# Designing a nanobody against a Trichoplax SnoaL-like protein

The target is a SnoaL-like domain-containing protein from Trichoplax: MADIKTAIIAAEESYEAAINGTDLDAIVNHYTDDARVLPPGAETISGKEAIKEYFASLAALGIAKSEFVTEECGGEGTHGFLRYSSKLYKEDGSLFEEGKGVVLYSKDSDGTWKIFLDVANSNKQ

The starting nanobody, numbered sequentially along its chain, is: QVQLVESGGGSVQAGGSLRLSCAASGSTSSIKAMGWFRQAPGKEREGVAALAVKSGRTYYANSVKGRFTVSLDNAKNTVYLQMNSLKPEDTALYYCAALTIVRNDDGRERIIFYWGQGTQVTVSA

Every structure and outcome here is a computer prediction, and none comes from a laboratory measurement.

## CDR2 and CDR3 along the target's helices

Q: Step 1 is S55K, in CDR2. The binder's Ser55 hydrogen-bonds to the target's Glu53 through both backbone and side chain. What does a lysine do here?

A: Predicted affinity is much lower than for the starting design, and the variant has no reliable pose. Although lysine complements the charge of glutamate, it probably cannot reproduce the short-range bond of a serine hydroxyl.

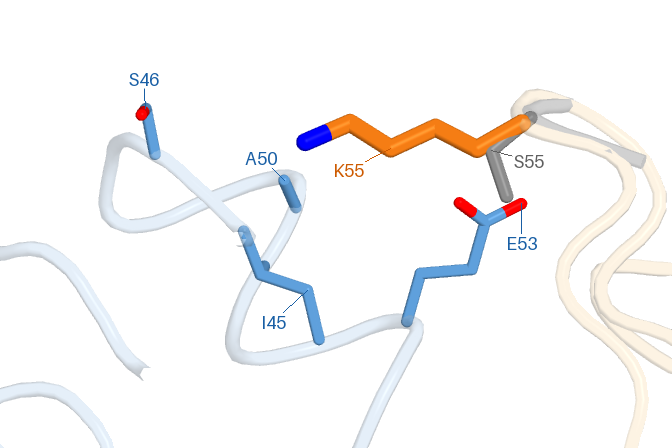
S55K laid onto the earlier pose near the target's Ala50 and Glu53, with the old side chain gray, the new one orange and target residues blue. Each close-up shows one of several predicted models, with close polar atoms joined by dashes; a bond that most other predictions lack is treated as absent in the text.

Q: Step 2 pairs A52R in CDR2 with L99R in CDR3. The binder's Ala52 rests on the target's Glu53, and Leu99 lies against the target's Ala56, Ala59 and Ala60. How do two arginines fare?

A: The pair is predicted to be very damaging, and the binder's placement becomes uncertain. Either long, charged side chain could disrupt close packing, but their effects cannot be separated.

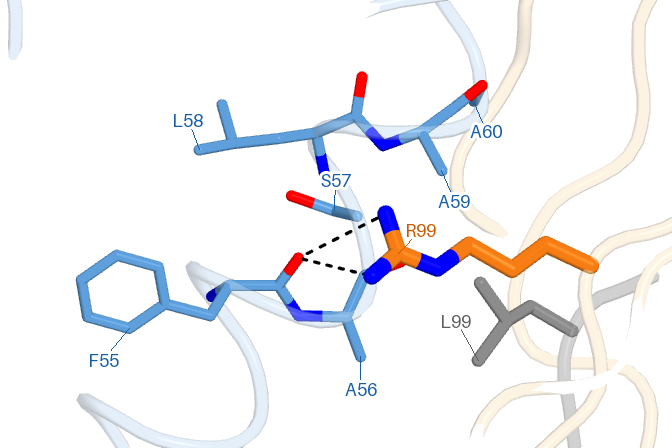
L99R beside the target's Ala56, Ala59 and Ala60.

Q: Step 3 combines R57F in CDR2 with F113V in CDR3. The binder's Arg57 bonds to the backbone of the target's Thr44 and leans on Ile45, while Phe113 touches the target's Ala59. What follows?

A: Predicted affinity is far lower, with no trustworthy pose. Phenylalanine cannot supply arginine's side-chain hydrogen bond, and valine may be too short to reach the target's Ala59. Either loss could be responsible.

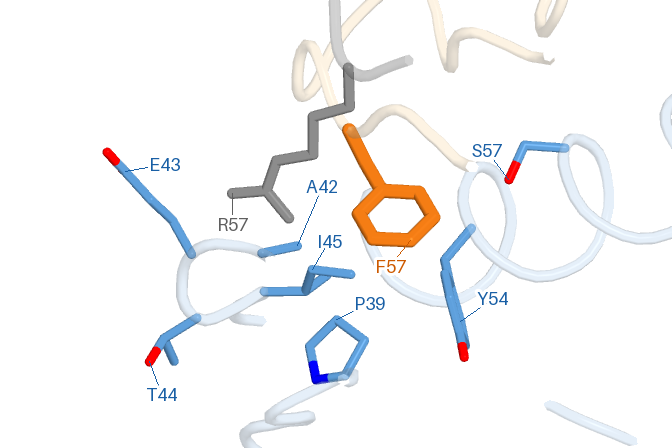
R57F near the target's Glu43, Thr44 and Ile45.

Q: Step 4 is E109D, in CDR3. The binder's Glu109 forms a salt bridge with the target's Lys52 and a backbone hydrogen bond to Asp25, packing against both despite sharing the charge of Asp25. Does a shorter acid matter?

A: Predicted affinity is lower, and no convincing pose emerges. Aspartate may reach the target's Lys52 less easily while still holding a negative charge near Asp25.

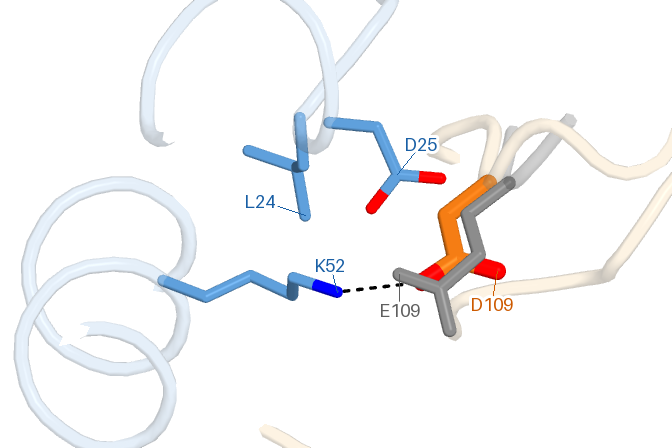
E109D with the target's Leu24, Asp25 and Lys52.

Q: Step 5 is A52Q alone. What happens when the binder's small Ala52, which sits against the target's Glu53, becomes glutamine?

A: This mutation is predicted to be highly damaging and leaves the binding mode unresolved. As with arginine in step 2, the likeliest problem is a lack of room where CDR2 meets the helix.

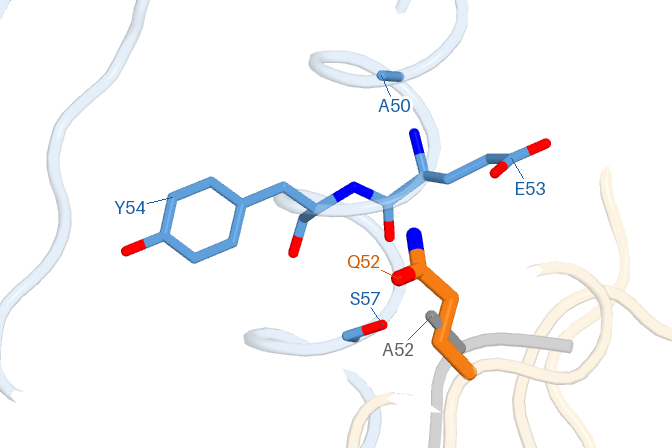
A52Q next to the target's Glu53, Tyr54 and Ser57.

Q: Step 6 joins S55D with I111P. The binder's Ser55 bonds to the target's Glu53, and Ile111 in CDR3 contacts the target's Leu24. How does this combination do?

A: Predicted affinity is much lower, and the complex cannot be modelled with confidence. Aspartate would face a like charge, while proline could bend CDR3 and weaken a hydrophobic contact. The step does not show which matters more.

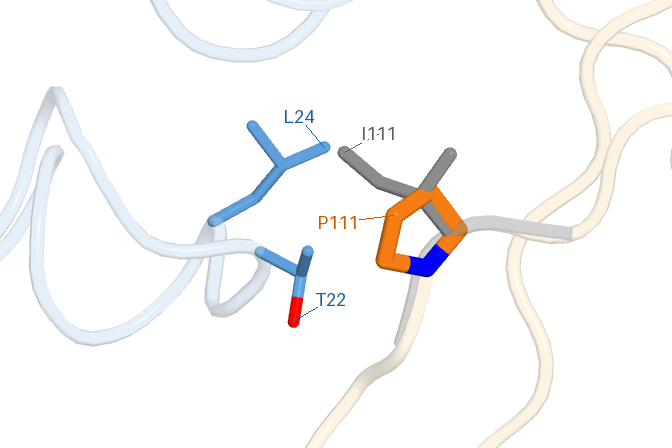
I111P laid onto the earlier pose, near the target's Thr22 and Leu24.

## The Asp25 region and the alanine patch

Q: Step 7 is E109G. The binder's Glu109 still pairs with the target's Lys52 and lies close to Asp25. What comes of removing its side chain?

A: The mutation is predicted to be advantageous, and this becomes the best design so far. Gly109 only grazes the target from Thr22 to Asp25. Relief from repulsion by Asp25, or a more flexible backbone, may outweigh the lost salt bridge in this version of the loop. Aspartate would have offered neither benefit.

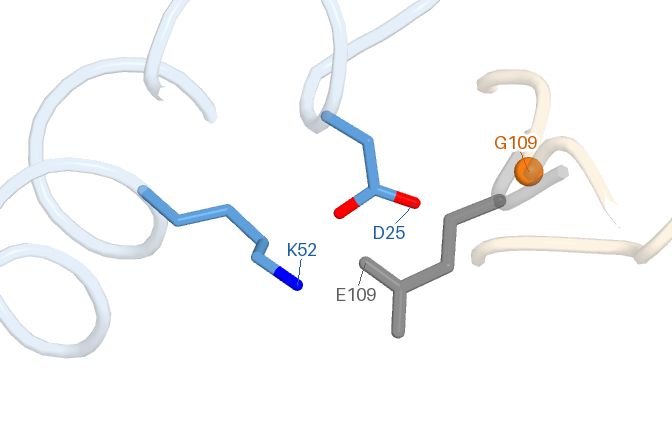
E109G opposite the target's Asp25 and Lys52.

Q: Step 8 adds L99Y and G109Y to that design. The binder's Leu99 covers the patch formed by the target's Ala56, Ala59 and Ala60, and Gly109 skims residues 22 to 25 of the target. What do two aromatic rings do?

A: Predicted affinity is far lower than for the best design so far, and no dependable pose is found. Crowding at either site is plausible, though neither tyrosine is tested alone.

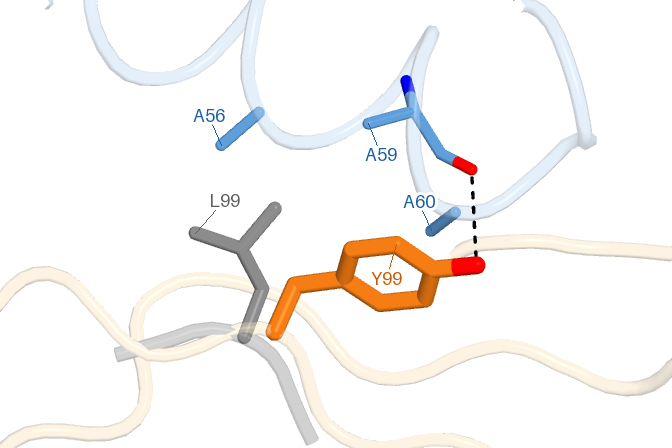
L99Y over the target's Ala56, Ala59 and Ala60.

## CDR2 and the target's Glu43 loop

Q: Step 9 is R57N. In the best design so far, the binder's Arg57 bonds to the backbone of the target's Glu43 and Thr44 and rests on Ile45. How does a shorter polar residue compare?

A: Predicted affinity is higher, so R57N is carried forward with E109G. Asn57 keeps only the bond to the Glu43 backbone. However, the binder's Tyr59 gains contact with the target's Pro39 and Ala42, and its Ala33 with the target's Ser57, while Phe113 loses a contact with the target's Ala60. A compact side chain that still donates a hydrogen bond may let CDR2 settle closer.

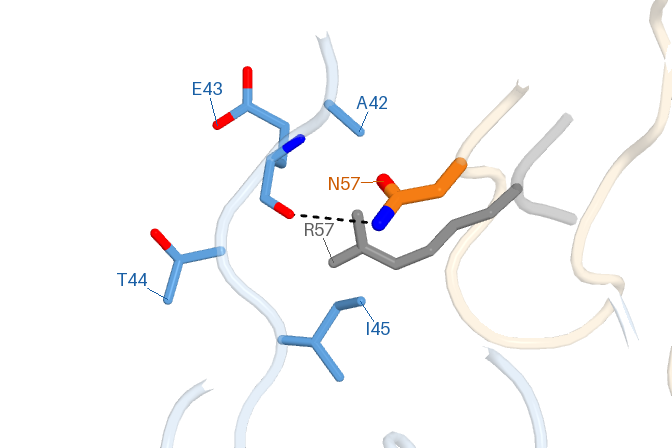
R57N alongside the target's Ala42, Glu43, Thr44 and Ile45.

Q: Step 10 is L51F, in CDR2. The binder's Leu51 makes only a glancing contact with the target's Ser57. What is the effect of a ring here?

A: It is predicted to be tolerated, with no clear gain, and Leu51 stays. Phe51 is just as marginal to the interface, which probably explains the lack of change.

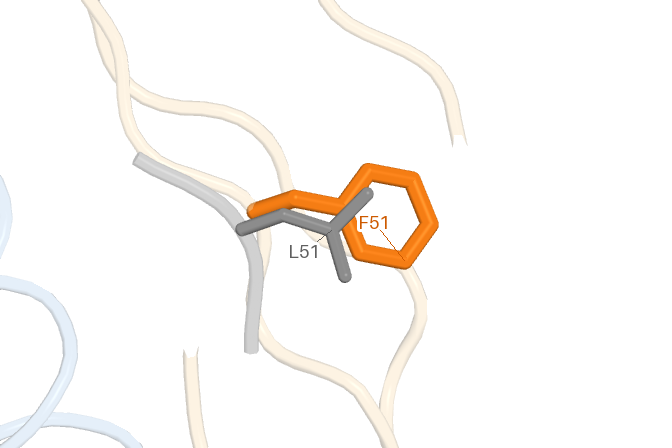
L51F, with no target residue close enough to be drawn.

## CDR3 at the target's Ala59 and Asp25

Q: Step 11 is F113Y. The binder's Phe113 lies against the target's Ala59. What does adding a hydroxyl do?

A: This is predicted to be advantageous, and Tyr113 joins the best design so far. It keeps the packing and adds a hydrogen bond to the backbone of the target's Ala59, the likely source of the gain. Elsewhere, the binder's Asn57 now packs against the target's Glu43, and Ile111 against Ala56.

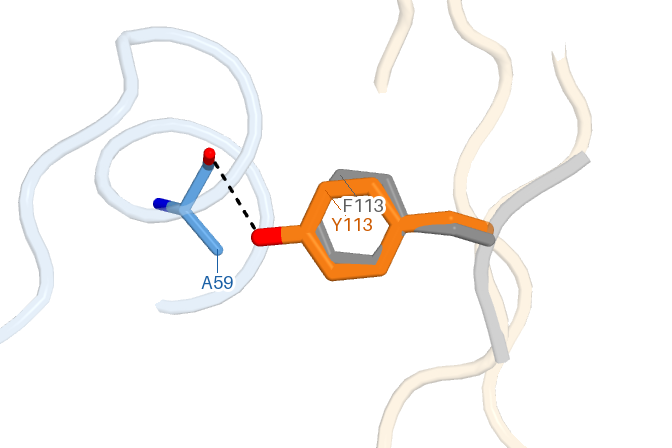
F113Y at the target's Ala59.

Q: Step 12 is L99D. The binder's Leu99 now sits on the target's Ala59 and Ala60. How does an acid fare there?

A: Predicted affinity is much lower. Asp99 touches only the target's Ala56. The binder's Asn57 loses its packing on the target's Ala42 and Glu43, Ile111 leaves Ala56, and the binder's Glu44 nears the like-charged Asp92 of the target. Burying a charge against methyl groups is costly and probably unsettles the wider interface.

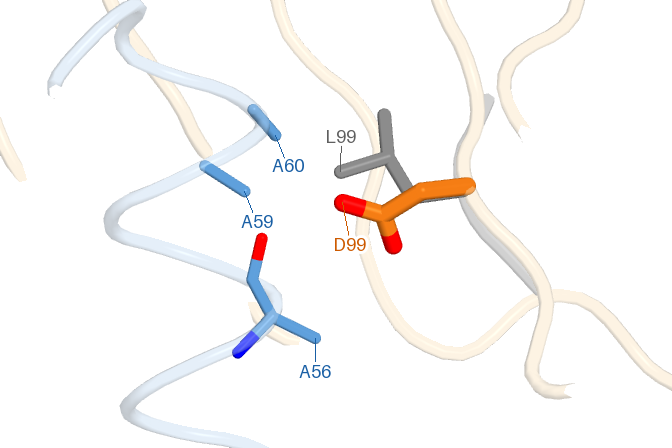
L99D facing the target's Ala56, Ala59 and Ala60.

Q: Step 13 is R103W, in CDR3. The binder's Arg103 makes a salt bridge with the target's Asp25 but is also near the positive Lys52. What happens with tryptophan?

A: Predicted affinity is lower. Trp103 hardly reaches the target's Asp25, so the variant seems to give up the salt bridge and add bulk without gaining useful packing.

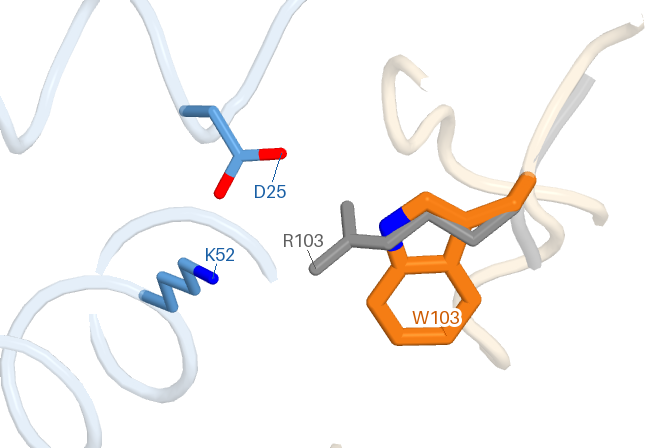
R103W near the target's Asp25 and Lys52.

## Backbone bonds and packing at the helices

Q: Step 14 is V53N, in CDR2. The binder's Val53 bonds through its backbone to the target's Glu53. Does a polar side chain make a difference?

A: Predicted affinity is essentially unchanged, and Val53 is retained. Asn53 makes the same backbone bond, which suggests that the side chain matters little.

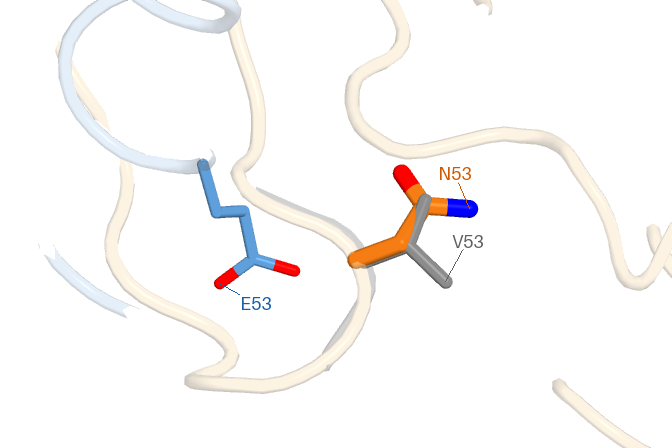
V53N beside the target's Glu53.

Q: Step 15 combines R103G with G109E. The binder's Arg103 pairs with the target's Asp25 near Lys52, and Gly109 now shares a backbone-to-backbone hydrogen bond with the target's Leu24. What results?

A: Together they are predicted to be advantageous, and both are kept. Gly103 has no lasting contact with the target. Glu109 preserves the Leu24 bond, packs on that residue, and regains its backbone bond to Asp25 and its salt bridge with Lys52, though it is again near the charge of Asp25. The binder's Tyr59 also reaches the target's Leu61.

Neither mutation can take the credit alone. Since removing Glu109 helped in step 7, its value appears to depend on its surroundings. Glycine at 103, unlike tryptophan, may give the loop the freedom to seat the glutamate well.

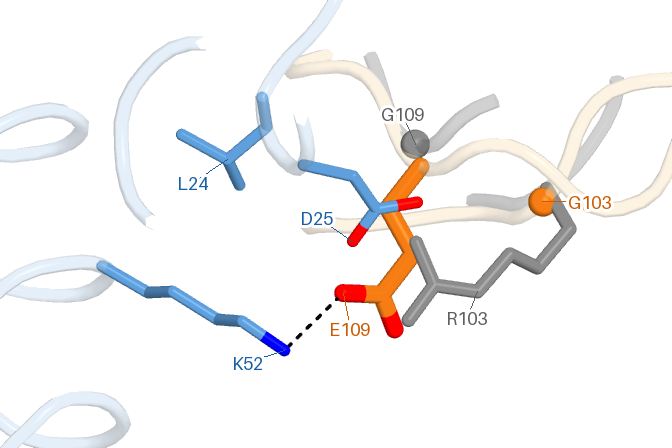
G109E and R103G with the target's Leu24, Asp25 and Lys52.

Q: Step 16 is L99M. The binder's Leu99 packs against the target's Ala59 and Ala60. How does methionine compare?

A: The swap is predicted to be tolerated but brings no clear benefit, so Leu99 remains. Met99 covers the same alanines, as expected of a similarly sized nonpolar residue. The binder's Ile111 gains contact with the target's Ala59, while Tyr113 loses its hydrogen bond there, and these shifts may cancel.

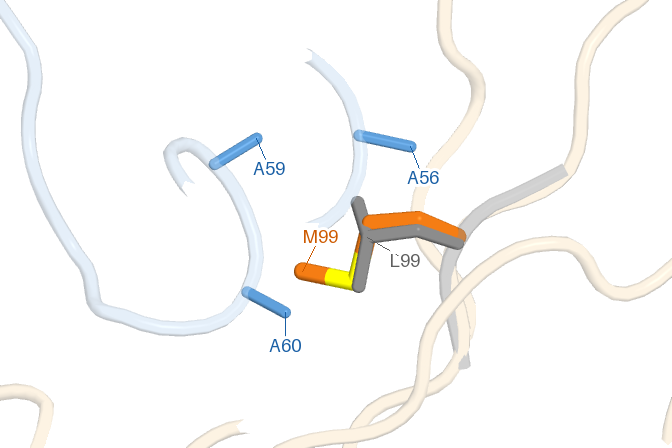
L99M against the target's Ala56, Ala59 and Ala60.

## What this target wants from a binder

The best design overall comes from step 15. It carries R57N, R103G and F113Y, with position 109 back at its original glutamate. Its predicted affinity is far higher than that of the starting design, and its interface is modelled with confidence.

Its sequence is: QVQLVESGGGSVQAGGSLRLSCAASGSTSSIKAMGWFRQAPGKEREGVAALAVKSGNTYYANSVKGRFTVSLDNAKNTVYLQMNSLKPEDTALYYCAALTIVGNDDGRERIIYYWGQGTQVTVSA

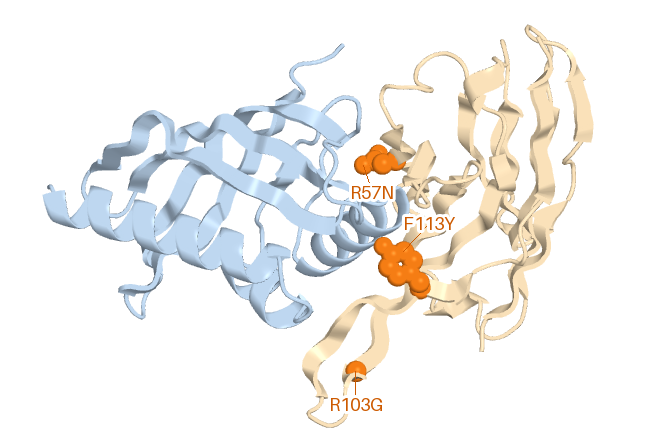
The final complex, with the target pale blue, the binder pale orange and side chains that differ from the start as orange spheres.

The predictions favor a close fit along the target's helix from Lys52 to Leu61. Its alanine patch suits a medium-sized nonpolar residue at binder position 99, either leucine or methionine, and a tyrosine at 113 that can both pack and bond to the backbone. The binder's Phe37, Ala50, Tyr59 and Ile111 extend this packing, and its Glu46 forms a salt bridge with the target's Lys90, though none of these is mutated on its own.

In CDR2, the predictions favor small residues around the target's Glu53: alanine at binder position 52 and serine at 55. A compact hydrogen-bond donor, asparagine, suits position 57 beside the target's Glu43 loop. Positions 51 and 53 accept the substitutions tried without gain.

Near the target's Leu24, Asp25 and Lys52, binder positions 103 and 109 are best chosen together. The favored pair is Gly103 with Glu109, next to the salt bridge from the binder's Arg108 to the target's Asp23. With arginine at 103, glycine is preferred at 109.

The predictions argue against longer side chains at binder positions 52 and 55, a charge at 99, tryptophan at 103 and aspartate at 109. Throughout, a charge seems useful only when the side chain carrying it also fits the available space.